# Nanobody design against the Agrococcus Rieske iron-sulfur subunit

The target was the Rieske iron-sulfur subunit of the cytochrome bc1 complex from Agrococcus, a member of a well-known family of electron-transfer proteins.

Target sequence: MSSNASGPQLTRRAAIGACLAGGAMTLSACAGGDDFVELEPGTGGTATFEIDDISVGSGGFLQIDKNAVIVTRPAEDEFHAFSGVCTHQGCTVRMRESVIHCPCHNSEFDVTTGDVLAGPAPTALKEFTIEVSGSTATITM

The site spanned strands carrying the target's Phe36 to Glu38, Phe61 to Gln63, Ala68, Arg94 and Arg96, together with nearby loops that included Gly90 to Thr92, Pro103 and Cys104. It offered a mix of hydrophobic surface, charged side chains and exposed backbone.

The binder was a 115-residue nanobody, numbered here sequentially rather than by an antibody scheme.

Starting design: QVQLQESGGGLVQAGGSLRLSCAASGSVHRLYDVTWYRQAPGKQREWVATMFGPYFFFYASSVEGRFTLSRDNAKNTVYLQMNSLKPEDTAVYYCNLYQDGDMYWGQGTQVTVSS

All structures and binding effects described here came from computation, not experiment. Each variant was made from the best design so far, the incumbent, and compared with it. All changes were to the binder.

## CDR contacts around target Glu38 and Arg94

Arg30Ile + Tyr55Glu ranked worse than the starting design. In CDR1, Arg30 had sat near the like-charged target Arg13, while Tyr55 in CDR2 had only grazed target Glu38. The variant could not be placed reliably, so its contacts were unknown. A glutamate beside Glu38 may have introduced a new repulsion, but the two changes were not separated.

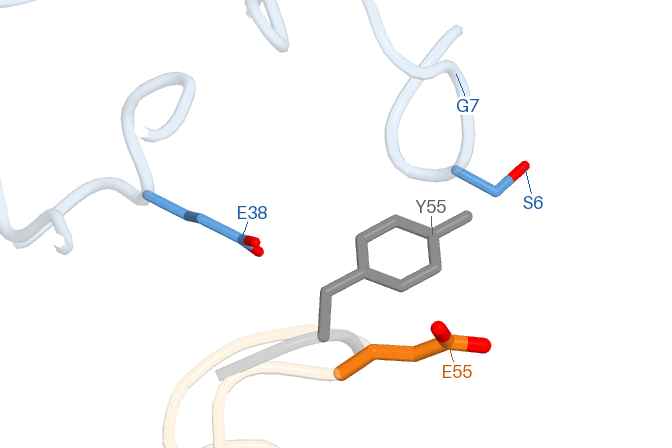
Tyr55Glu, laid onto the earlier pose near target Ser6, Gly7 and Glu38, with the old side chain in gray, the new one in orange and target residues in blue. Here and below, any dashes link polar atoms that lie close in one sampled model; the text follows the consensus of the predictions, so the two can differ.

With Phe56Lys, the modelled interface deteriorated. This CDR2 ring had rested against target Glu38, Phe61, Leu62 and Gln63, and without it no dependable binding position emerged. Lysine could in principle pair with Glu38, but a flexible, charged chain was probably a poor substitute for a flat hydrophobic face.

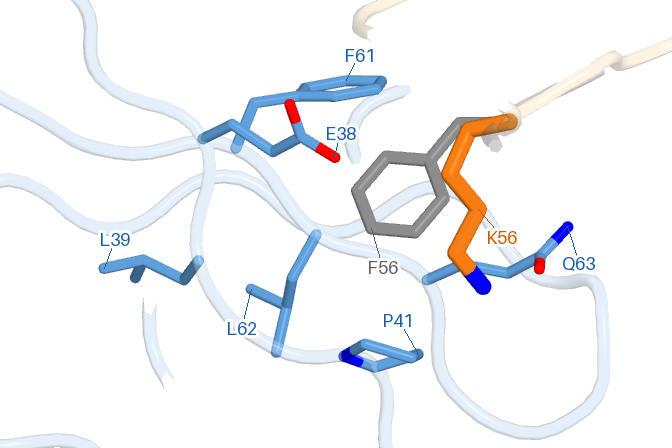
Phe56Lys, laid onto the earlier pose beside target Glu38, Phe61, Leu62 and Gln63.

Tyr98Val also ranked worse. In CDR3, the tyrosine had lain against target Arg94 and Arg96 and hydrogen-bonded to the backbone of target Met95. The variant's placement was uncertain. Valine has neither a ring to lay along arginine side chains nor a hydroxyl, which may explain the result.

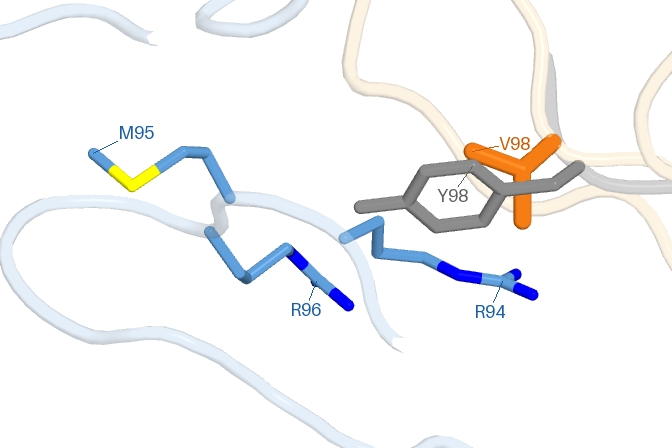
Tyr98Val, with target Arg94, Met95 and Arg96.

Thr50Ala came out worse, again without a trustworthy model of the complex. Thr50 in CDR2 had made only marginal contact with target Thr92 and Arg94, so the contacts did little to explain this. The threonine may have helped to position its neighbours.

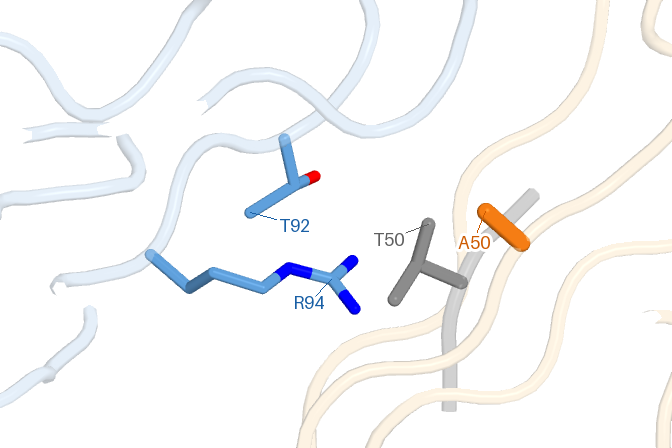
Thr50Ala, with target Thr92 and Arg94.

Phe56Trp ranked below the incumbent. The change kept an aromatic ring where phenylalanine had met target Glu38 and Phe61 to Gln63, yet the binder found no well-defined position. Together with the lysine result, this suggested that size and shape mattered here as well as hydrophobic character.

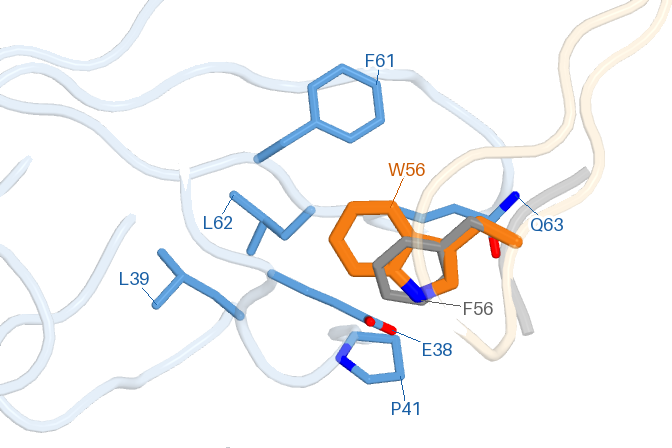
Phe56Trp, laid onto the earlier pose beside target Glu38, Phe61, Leu62 and Gln63.

The modelled interface deteriorated with Arg30Ser + Tyr98Ser, which likewise could not be placed with confidence. Serine removed the like charge near target Arg13, but also the ring that had covered target Arg94 and Arg96. The outcome fitted a need for that ring, although the part played by position 30 remained unresolved. The starting design was still the incumbent.

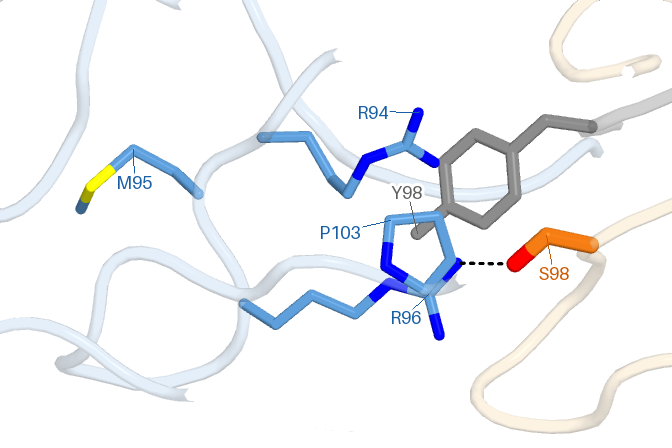
Tyr98Ser, with target Arg94, Met95, Arg96 and Pro103.

## The target strands at Phe36 and Phe61

Tyr32Arg + Pro54Lys ranked better and became the incumbent. Both original residues, in CDR1 and CDR2 respectively, had only brushed target Glu38. Arg32 now hydrogen-bonded to the backbone of target Phe36, and the backbone of Lys54 bonded to Glu38. The binder's Tyr55 also settled against Glu38 with a backbone hydrogen bond of its own, and its Phe52 reached target Val37. Proline lacks an amide hydrogen, so replacing it may have let the loop grip the glutamate, though neither change was tested alone.

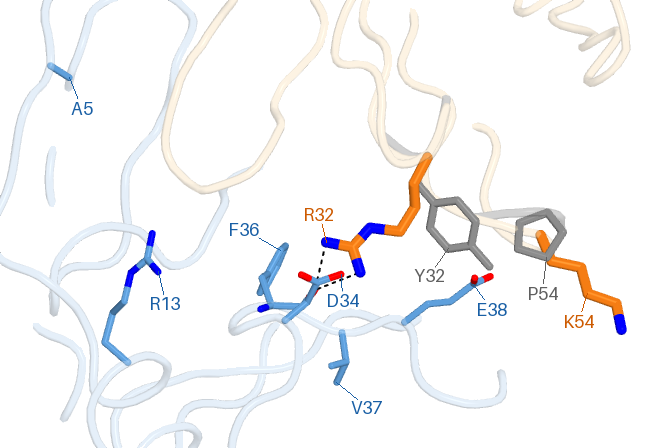
Tyr32Arg + Pro54Lys, with target Asp34, Phe36, Val37 and Glu38.

Tyr55His + Met103Leu ranked worse. Tyr55 had by now lain against target Glu38, Glu40 and Pro41 and hydrogen-bonded to both glutamates, whereas histidine kept only a faint contact with Glu38. In CDR3, Leu103 lost the methionine's contact with target Pro103, and the binder's Tyr98 came away from target Arg94. The shorter ring at 55 was a plausible cause, but either change could have contributed.

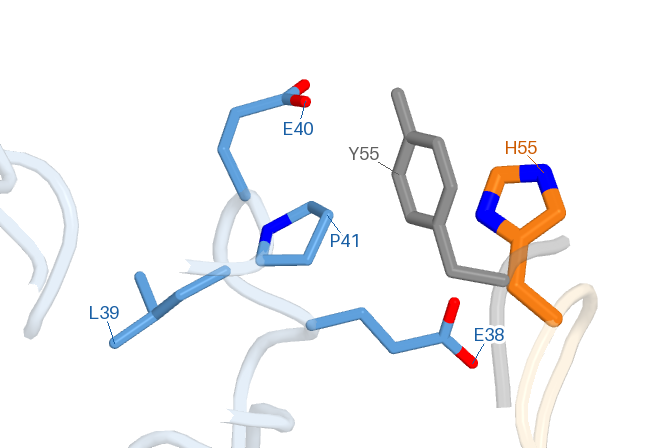
Tyr55His, with target Glu38, Leu39, Glu40 and Pro41.

Phe58Gln improved the modelled interface and was carried forward. In the incumbent, this CDR2 phenylalanine had touched target Ala68 and Thr92. Glutamine kept the Ala68 contact and added hydrogen bonds to target Gln63 and the backbone of target Lys66. The backbones of binder Phe56 and Phe57 also gained bonds, to target Glu38 and Gln63 respectively, while Tyr55 lost contact with target Glu40. An amide, able to both donate and accept hydrogen bonds, apparently suited this polar edge better than a ring.

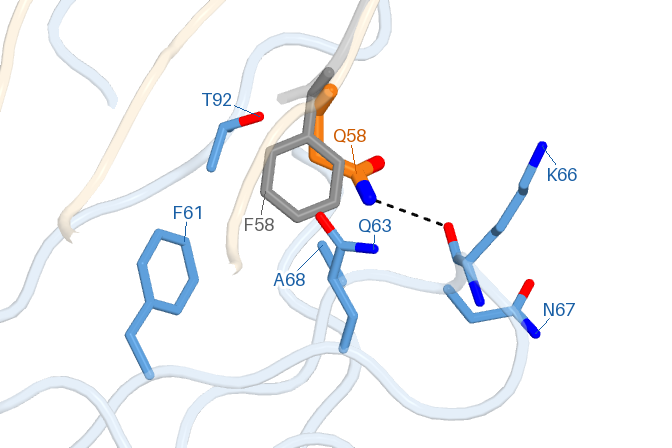
Phe58Gln, with target Gln63, Lys66, Ala68 and Thr92.

Phe52Tyr ranked worse. The CDR2 ring kept its contacts with target Phe36, Val37, Glu38 and Phe61 and gained a hydrogen bond to the Phe36 backbone, and Tyr55 regained target Glu40. However, the bonds from the Phe56 backbone to target Glu38 and from Gln58 to target Gln63 disappeared. Accommodating the hydroxyl may have nudged the loop, costing more than the new bond returned.

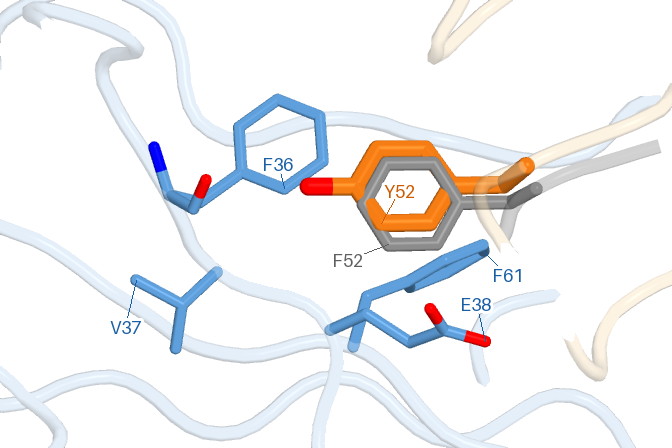
Phe52Tyr, with target Phe36, Val37, Glu38 and Phe61.

With Tyr55Arg + Gln58Lys, the modelled interface deteriorated sharply. Arg55 kept the backbone bond to target Glu38 and formed a salt bridge with it, but gave up the ring's contact with target Pro41. Lys58 lost the glutamine's hydrogen bonds and only skimmed target Gly90 to Thr92. The binder shifted: Phe52 left target Val37 and Glu38 for Arg94, Tyr98 gained contact with target Arg96, and Thr35 lost its bond to target Arg94. Whichever change drove the shift, the new salt bridge evidently did not compensate.

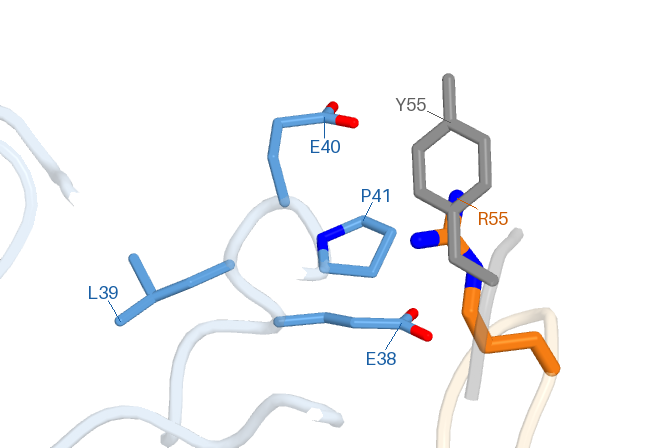
Tyr55Arg, with target Glu38, Leu39, Glu40 and Pro41.

Phe52Leu + Asp102Glu ranked better and replaced the incumbent. Of the phenylalanine's target partners, leucine kept only Phe61, which the binder's Arg32 now also touched. Position 102 in CDR3 had no persistent target contact before or after. A smaller residue at 52 may have relieved crowding, in keeping with the result for the larger tyrosine, but the contacts gave no clear explanation and Asp102Glu could have contributed.

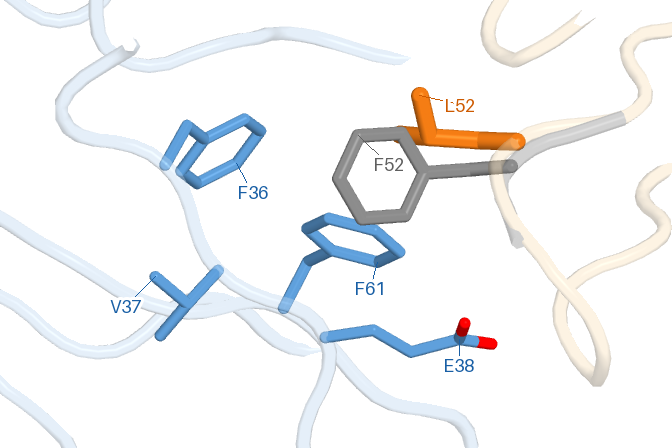
Phe52Leu, with target Phe36, Val37, Glu38 and Phe61.

Thr50Leu + Phe56Leu fell below the new incumbent. Leu50 made fuller contact than threonine had, against target Cys91 and Thr92. Phe56, however, had spanned target Phe61, Leu62, Gln63, Ala68 and Thr92, and leucine reached only Ala68. The hydrogen bonds from binder Phe57 and Gln58 to target Gln63 were also lost. Losing the ring seemed the likelier cause, given the other results at 56, though Leu50 was not tested separately.

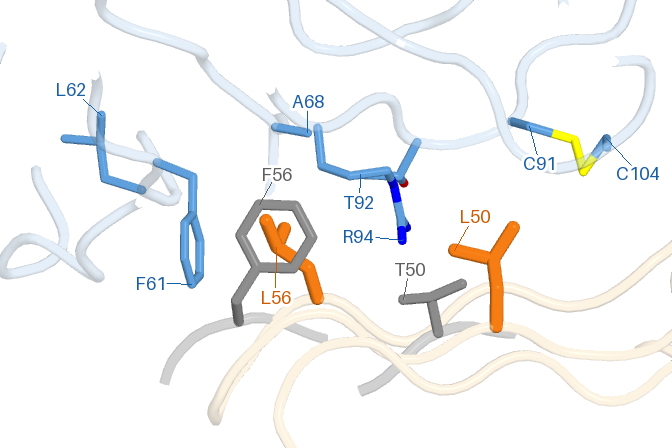
Thr50Leu + Phe56Leu, with target Phe61, Leu62, Ala68, Cys91 and Thr92.

Phe57Arg ranked better and was kept. Both residues met the target only through a backbone hydrogen bond to Gln63, so the contacts did not account for the gain. One possibility was that this CDR2 side chain faced solvent, where arginine is more at home than phenylalanine.

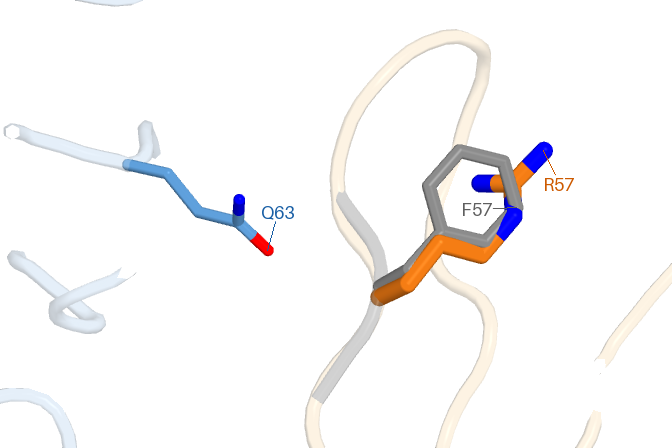
Phe57Arg, with target Gln63.

## CDR3 beside target Arg96

The modelled interface improved with Met103Asn, and this change too was retained. Methionine had rested on target Pro103, while asparagine only lightly touched target Arg96. Elsewhere, the binder's Asp33 gained a salt bridge with Arg96 and its Leu52 reached target Arg94. The benefit was probably indirect, with the shorter, polar side chain allowing Arg96 to approach the aspartate.

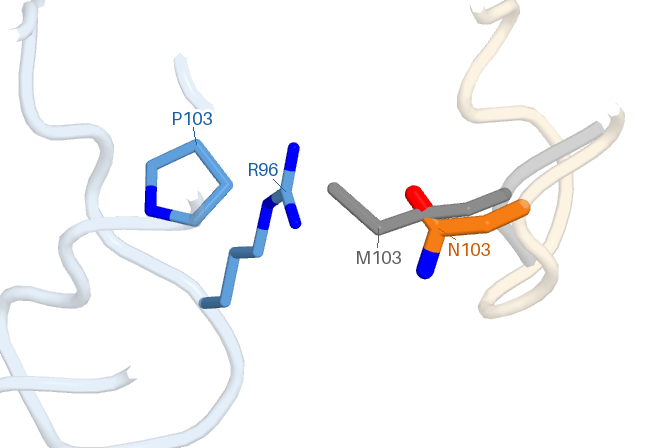
Met103Asn, with target Arg96 and Pro103.

## The assembled interface

The best design overall carried Tyr32Arg + Phe52Leu + Pro54Lys + Phe57Arg + Phe58Gln + Asp102Glu + Met103Asn. It ranked far better than the starting design, and its interface was predicted with confidence.

Final design: QVQLQESGGGLVQAGGSLRLSCAASGSVHRLRDVTWYRQAPGKQREWVATMLGKYFRQYASSVEGRFTLSRDNAKNTVYLQMNSLKPEDTAVYYCNLYQDGENYWGQGTQVTVSS

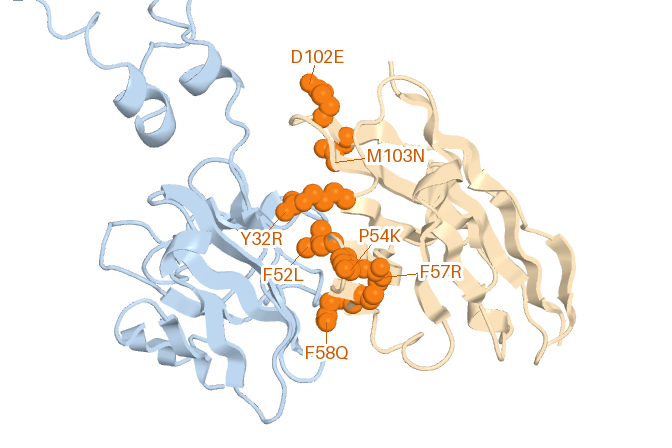
The whole final complex, with the target in pale blue, the binder in pale orange and the side chains that differ from the start as orange spheres.

## What the target wants from a binder

The predictions favored an interface centred on CDR2, with phenylalanine at 56 covering target Phe61 to Gln63, Ala68 and Thr92. Around it, the backbone at binder positions 54 to 56 bonded to target Glu38, and the backbone at 57 to target Gln63. The preferred side chains were tyrosine at 55 against target Glu38 and Pro41, arginine at 57, and glutamine at 58 for the polar edge at target Gln63 and Lys66. Arg32, Leu52 and Lys54 were also favored, though each arrived with another change.

Target Arg94 and Arg96 were met by an acid at binder position 33, a hydroxyl at 35 and tyrosine at 98, with the small, polar Asn103 nearby. Thr50 touched target Thr92, and framework Trp47 covered target Gly90, Cys91 and Cys104. Positions 33, 35 and 47 were never varied, so their importance was inferred from contacts alone.

The predictions argued against lysine or tryptophan at 56, valine at 98, alanine at 50 and tyrosine at 52. Every replacement of Tyr55 also ranked worse, although always in a pair. Above all, they disfavored gaining one hydrogen bond or salt bridge at the expense of the CDR2 network around target Glu38 and Gln63.